Our target is a DUF2442 domain-containing protein from Sphingomonadaceae.

Target sequence: MARTQQTFVNDKDSPIYISVEIRPECFELEPGEKLTLIWNAAEDGDAAQVNFINDRELVVWPEGDLDGMQFLINGEPARDRSWDFKHK

Starting minibinder: SRERDATIAVYKKYQKEFDENLGSNKKLRAIYKKMYKEVVDNLGYEISPWFMYLVVKKYRASQ

Modelled complex:
């Protein structure tokens, strides 16, 4: 396991949506925002696979130990931006 | 909604297989592909795969 960070940037002119599987979190990023995932990733093979459903909707499949995964938007803690907190 | 209800019904059918494979992203992705096909077959028209992912995620979080 190695501490890993992956950033997704919305360079589009409309929101994008990122679901993190199998975790409950799902994020909406406004134009110009970036989402950073920080976790203990598997060292063999890909740290994550990304499925592009379309040009605005992504599903991310991180590998490794997803417990304690951190979420940042523009470098700030972002767990309260997730749908599982927003739509409770 | 009809689409949400169909998605949840299919998820419940696959729930054991899903839970048994929570350690394997590859197997979970394969299960989602089977679920999507069955949801579409049951509805008779395609829905967004994104919608299915969100419905399942929300349903799982509510359990």
């Amino acid at each position: 396991m190695a501490r890993t960070q992956q950033t997704f940037v919305n360079d589009k002119d409309s929101p994008i949506y990122i679901s993190v599987e199998i975790r409950p979190e799902c994020f909406e990023l406004e134009p110009g925002e970036k989402l950073t995932l920080i976790w203990n990733a598997a060292e063999d093979g890909d740290a994550a696979q990304v499925n592009f459903i379309n040009d605005r909707e992504l599903v991310v499949w991180p590998e490794g130990d997803l417990d304690g995964m951190q979420f940042l938007i523009n470098g700030e803690p972002a767990r309260d931006r997730s749908w599982d907190f927003k739509h409770k | 909604s009809r689409e949400r209800d169909a998605t949840i019904a299919v998820y419940k059918k696959y729930q054991k297989e899903f839970d048994e494979n929570l350690g394997s992203n590859k197997k979970l992705r394969a299960i989602y592909k089977k679920m999507y096909k069955e949801v579409v077959d049951n509805l008779g028209y395609e829905i967004s795969p994104w919608f299915m992912y969100l419905v399942v995620k929300k349903y799982r979080a509510s359990q």

Every structure and binding effect we discuss is computed, not measured.

## Candidate 1: F18L and W50E

Introduced into the starting design, F18L and W50E produce a large predicted loss in binding. Originally, binder Phe18 on helix 1 touches target Ile22, while Trp50 on helix 3 covers a largely nonpolar target patch including Tyr17, Cys26, Ile53 and Val59. The variant has no reliable pose. A carboxylate probably suits that patch poorly, though either swap could contribute. We keep the start.

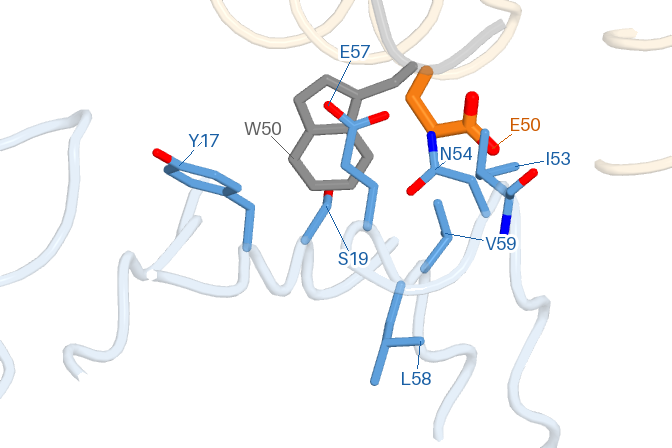
W50E is overlaid on the earlier pose, with the old side chain gray, the new one orange, and target residues including Tyr17, Ile53 and Val59 blue. Dashes in these pictures mark polar contacts in a single prediction; the text follows the consensus of the predictions, so the two can differ.

## Candidate 2: Y32F and W50Y

With Y32F and W50Y, predicted binding weakens sharply. Binder Tyr32 on helix 2 starts against target Trp61, but the variant cannot be placed with confidence. Tyrosine at 50 may push a hydroxyl into the nonpolar patch.

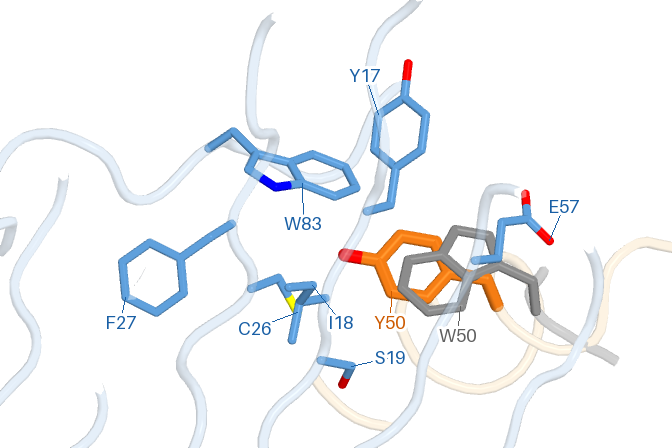
Here is W50Y with target Tyr17, Ser19 and Cys26.

## Candidate 3: W50F and A61I

Our prediction for W50F with A61I is affinity-enhancing. Binder Phe50 gives up target Ile18 and Leu58 but keeps Tyr17, Ser19, Cys26, Ile53, Glu57 and Val59. Further along helix 3, Ile61 reaches target Pro24, where alanine had no steady partner. The compact ring, the added hydrophobic contact or both could explain the gain. This becomes the running best.

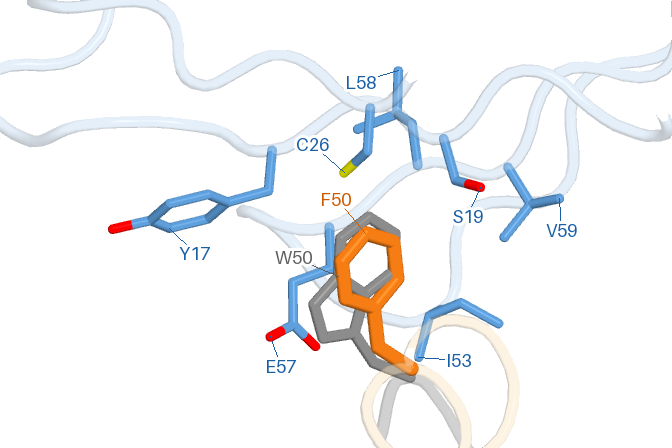
We see W50F among target Tyr17, Cys26, Ile53 and Val59.

## Candidate 4: R29N and F50L

Where R29N and F50L are made, modelled affinity falls steeply. On helix 2, binder residue 29 stays against target Trp61 but moves its hydrogen bond from target Gln49 to Asn51. Leu50 retains only target Tyr17 and Glu57, and binder Tyr53 trades target Trp61 for Ile53. Leucine seems to underfill the patch, although its effect is not isolated.

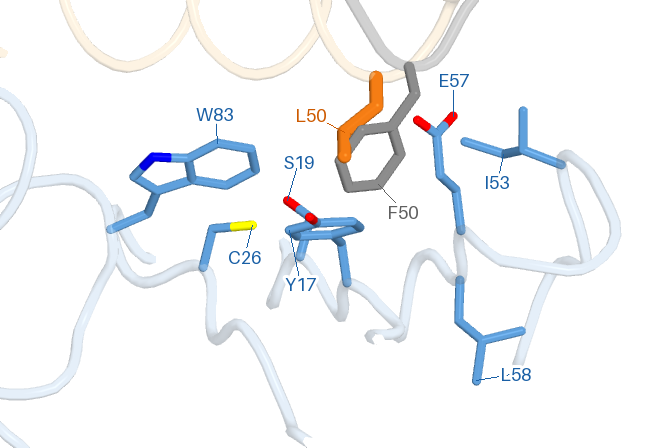
F50L appears with target Tyr17, Ile53 and Glu57.

## Candidate 5: L28F and F50T

Introduced into the running best, L28F and F50T produce a large computed loss in binding. Binder Leu28 on helix 2 normally meets target Ile22 and Trp61. Without a dependable new pose, we can only suspect that phenylalanine crowds that spot, or that threonine is too small and polar to replace the ring at 50.

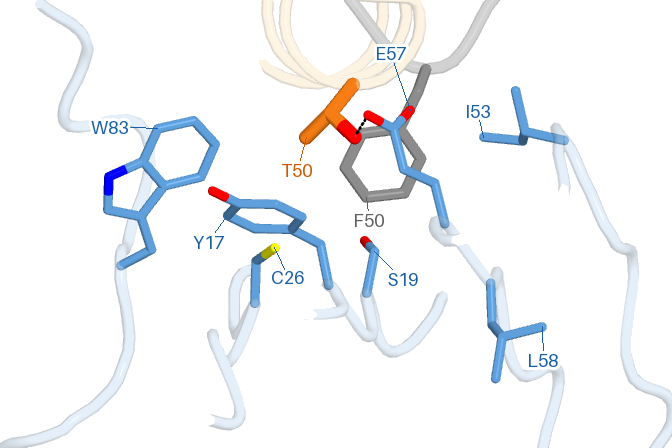
This is F50T beside target Tyr17, Cys26 and Ile53.

## Candidate 6: S48N and L54F

With S48N and L54F, expected binding weakens greatly. Beforehand, the binder's loop residue Ser48 grazes target Glu57, and Leu54 on helix 3 rests on target Cys26. Afterward, no convincing complex emerges. A rigid ring at 54 may be too bulky, but the loop swap could also matter.

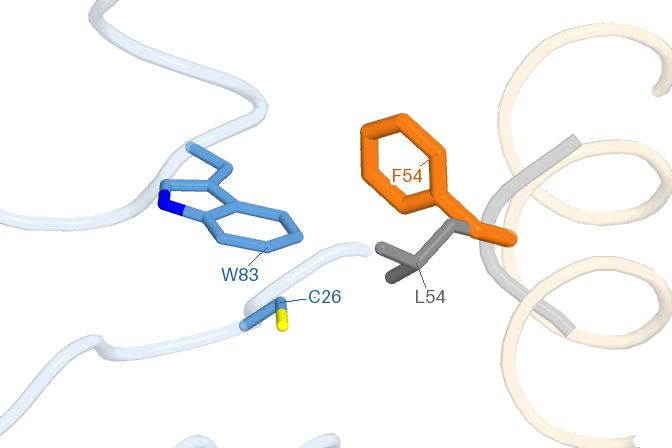
L54F is shown with target Cys26 and Trp83.

## Candidate 7: Y32W and K57L

The prediction for Y32W with K57L is strongly affinity-reducing. Binder Lys57 on helix 3 forms a salt bridge with target Glu21 and hydrogen bonds with target Ser19 and the backbone of Val20 and Arg23. Leucine can make none of these, and tryptophan at 32 might crowd target Trp61. The variant's placement is uncertain.

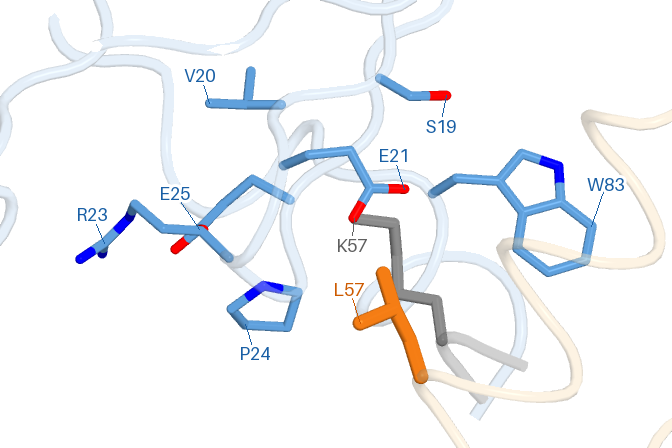
Here K57L appears with target Ser19, Val20, Glu21 and Arg23.

## Candidate 8: L22F and L54R

Where L22F and L54R are made, predicted affinity drops sharply. In a binder loop, Phe22 makes fuller contact with target Ile22 than leucine does. Arg54 leaves target Cys26 for Trp83, Phe85 and a hydrogen bond to the His87 backbone. These added contacts do not explain the drop; losing nonpolar cover over Cys26 might.

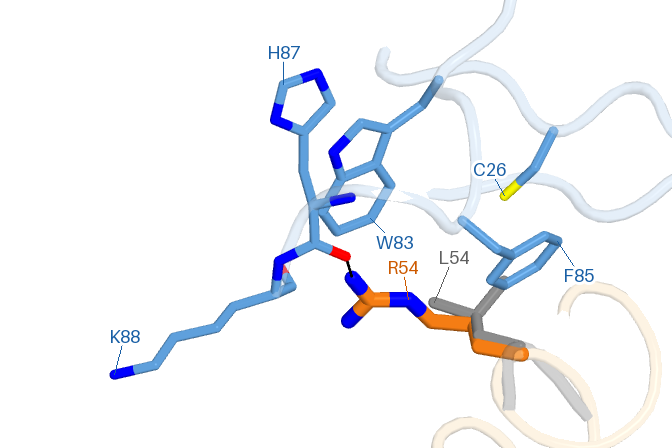
We see L54R with target Cys26, Trp83, Phe85 and His87.

## Candidate 9: F50L and K57Y

Introduced into the running best, F50L and K57Y produce a large predicted loss in binding. No trustworthy pose remains. The binder gives up both the ring on the nonpolar patch and the charge facing target Glu21, and either loss could be costly.

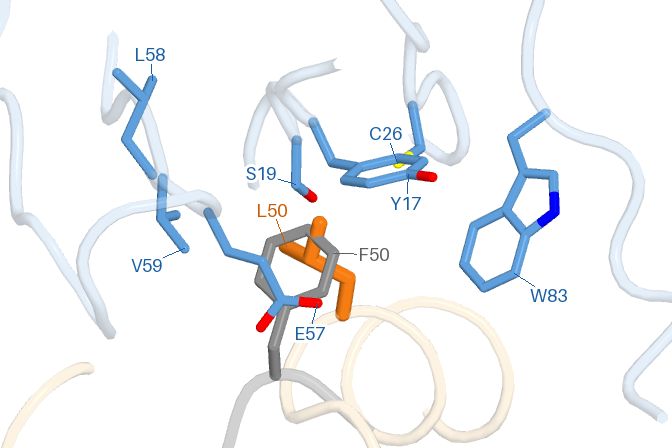
F50L is drawn with target Tyr17, Cys26 and Val59.

## Candidate 10: P49E

With P49E, computed binding improves. At the start of binder helix 3, both proline and glutamate lie against target Ile53, so the contacts offer no explanation. A negative charge can stabilize a helix's amino end, which may help here. Glu49 joins the running best.

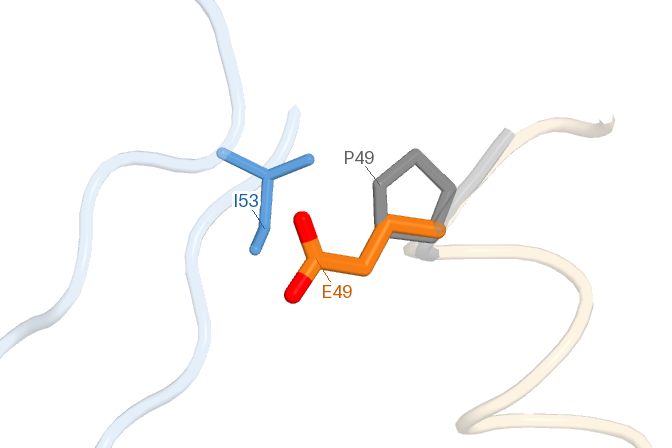
Here is P49E beside target Ile53.

## Candidate 11: N25P

N25P is predicted to be affinity-reducing. Binder Asn25 on helix 2 forms hydrogen bonds with target Glu63 and the Pro62 backbone. Proline still touches target Trp61 and Glu63 but cannot donate those bonds, which probably explains the loss.

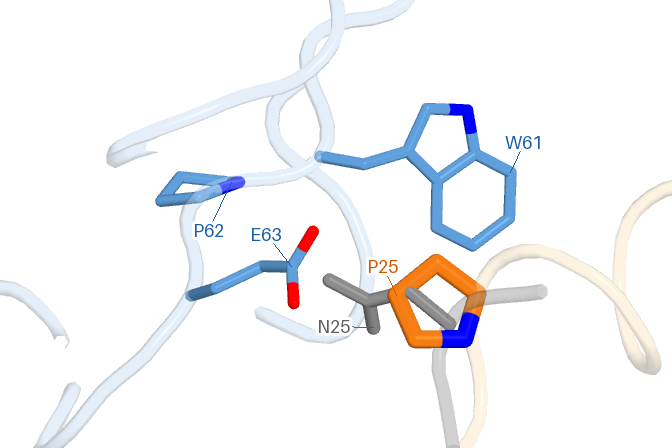
N25P appears with target Trp61, Pro62 and Glu63.

## Candidate 12: N25S and F50A

Where N25S and F50A are made, expected affinity plunges. Binder Ser25 keeps a hydrogen bond to target Glu63 but loses the one to Pro62. Ala50 reaches only target Ile53 and Glu57, and binder Tyr53 and Leu54 also lose packing. New contacts, including a salt bridge from binder Arg60 to target Glu21, apparently cannot compensate.

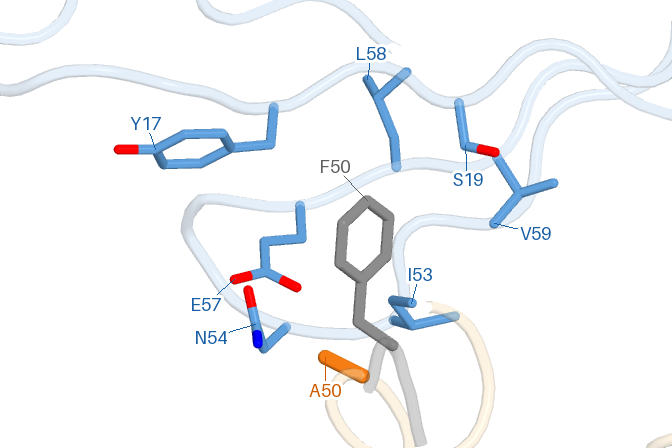
This is F50A with target Tyr17, Ile53 and Glu57.

## Candidate 13: F18Y and L28A

Introduced into the running best, F18Y and L28A produce a large modelled loss in binding. Both binder positions let go of target Ile22, and Ala28 only brushes target Trp61. The binder shifts, and its Asn25 loses its hydrogen bonds. The original hydrophobic pair may therefore help hold helix 2 in place.

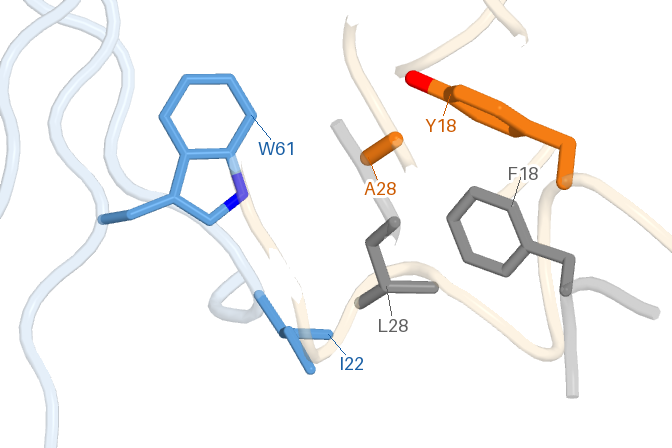
L28A and F18Y appear with target Ile22 and Trp61.

## Candidate 14: F18Y and F50I

With F18Y and F50I, predicted binding weakens severely, leaving no credible pose. Tyrosine adds a hydroxyl where the binder meets target Ile22, and branched isoleucine may poorly mimic the flat ring at 50. We cannot separate their effects.

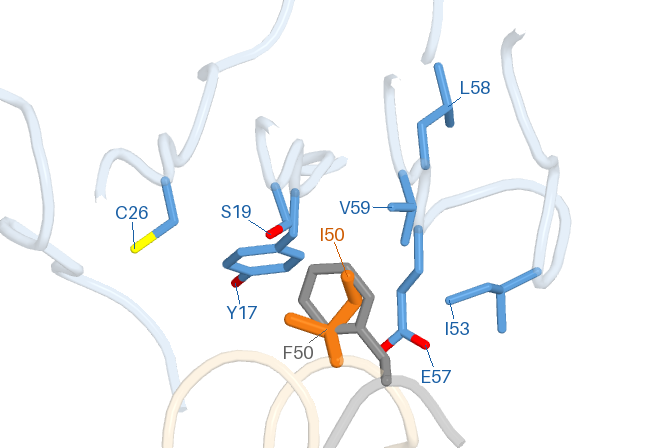
We see F50I among target Tyr17, Cys26 and Val59.

## Candidate 15: Y53F and K57L

Our prediction for Y53F with K57L is strongly affinity-reducing. Binder Tyr53 on helix 3 ordinarily lies against target Glu21, Val59 and Trp61; the new arrangement is unresolved. Phenylalanine preserves the ring, so losing lysine's polar bonds seems the likelier cause, though the hydroxyl may count too.

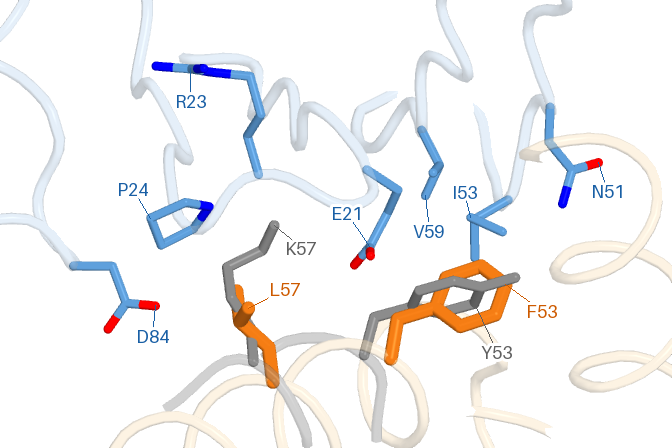
K57L and Y53F are shown with target Glu21, Pro24 and Val59.

## Candidate 16: K57Y and K58Y

Where K57Y and K58Y are made, computed affinity falls heavily, and the binder finds no clear seat. Its Lys58 has no steady target partner beforehand, so suspicion again falls on losing Lys57, although both swaps remove positive charge from helix 3.

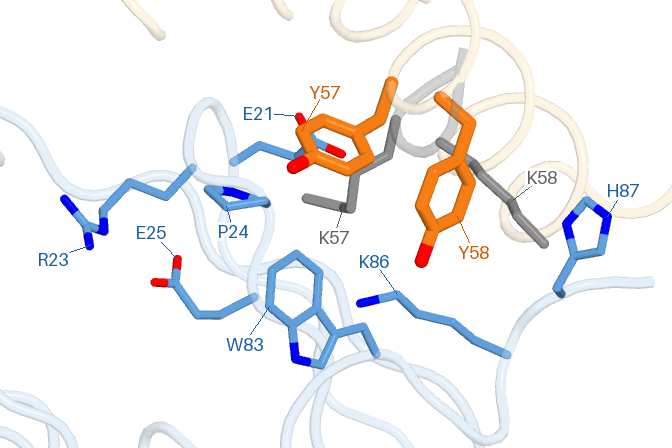
Here are K57Y and K58Y with target Glu21, Pro24 and Trp83.

## Candidate 17: Y32F and K33D

Introduced into the running best, Y32F and K33D produce a predicted gain in binding. Binder Phe32 keeps the contact with target Trp61, its neighbor Asp33 makes no lasting target contact, just as lysine did not, and binder Lys58 now meets target Trp83. These small changes do not clearly explain the gain, but Y32F's presence here suggests that W50Y was the liability in candidate 2. We carry both swaps forward.

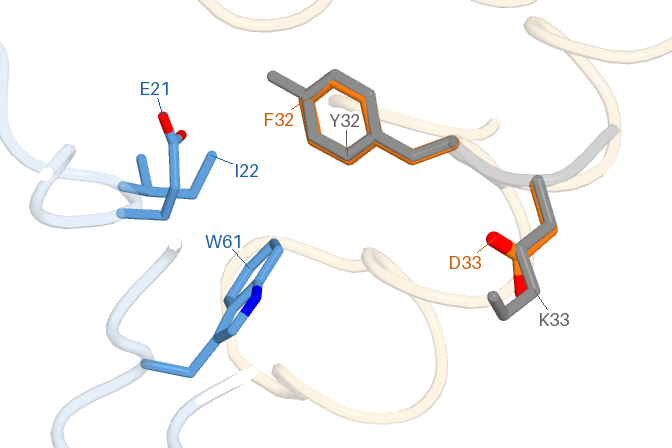
Y32F and K33D are drawn with target Glu21, Ile22 and Trp61.

## Candidate 18: N25D

With N25D, modelled binding weakens drastically, and no reliable complex forms. Aspartate resembles binder Asn25 in shape but lacks its amide donor for the target's Pro62 backbone and Glu63. It probably also repels Glu63, which would explain why it fares worse than proline.

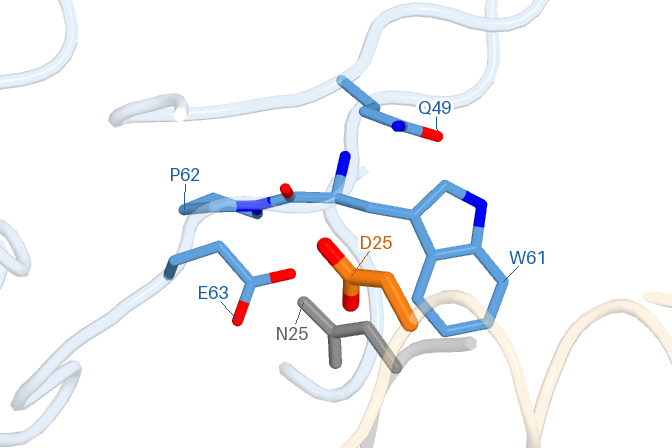
N25D is overlaid on the earlier pose with target Gln49, Trp61, Pro62 and Glu63.

## What the target wants

The best design overall is candidate 17, carrying Y32F, K33D, P49E, W50F and A61I. It is predicted to bind far better than the start, with a confidently modelled interface.

Final sequence: SRERDATIAVYKKYQKEFDENLGSNKKLRAIFDKMYKEVVDNLGYEISEFFMYLVVKKYRISQ

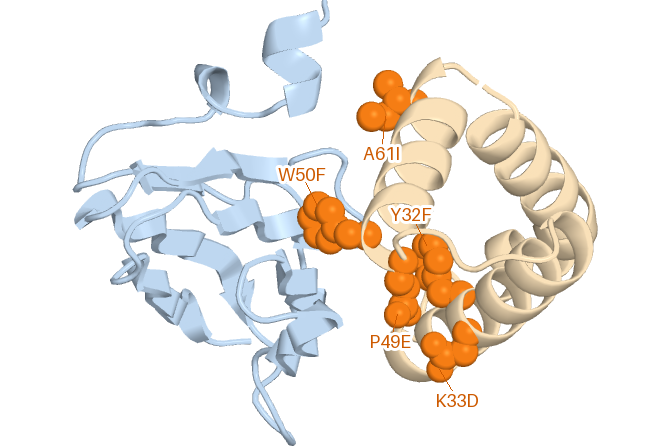
The whole final complex shows the target in pale blue and the binder in pale orange, with side chains that differ from the start as orange spheres.

On binder helix 3, the predictions favor phenylalanine at 50 against target Tyr17, Cys26, Ile53 and Val59, and lysine at 57 for target Glu21, Ser19 and the nearby backbone. Around these, they favor keeping Tyr53 and Leu54 for packing, with glutamate at 49 and isoleucine at 61, the latter against target Pro24.

Elsewhere, they favor a neutral hydrogen-bond donor, Asn25, facing target Pro62 and Glu63, and hydrophobic Phe18, Leu28 and Phe32 over target Ile22 and Trp61, with Arg29 reaching target Gln49. Binder Asp33 is supported only together with Phe32, and Ile61 only with Phe50.

The clearest things to avoid in these predictions are aspartate and proline at 25. Paired swaps also argue against polar or nonaromatic residues at 50, replacing Lys57, a ring or charge at 54, and resizing Leu28.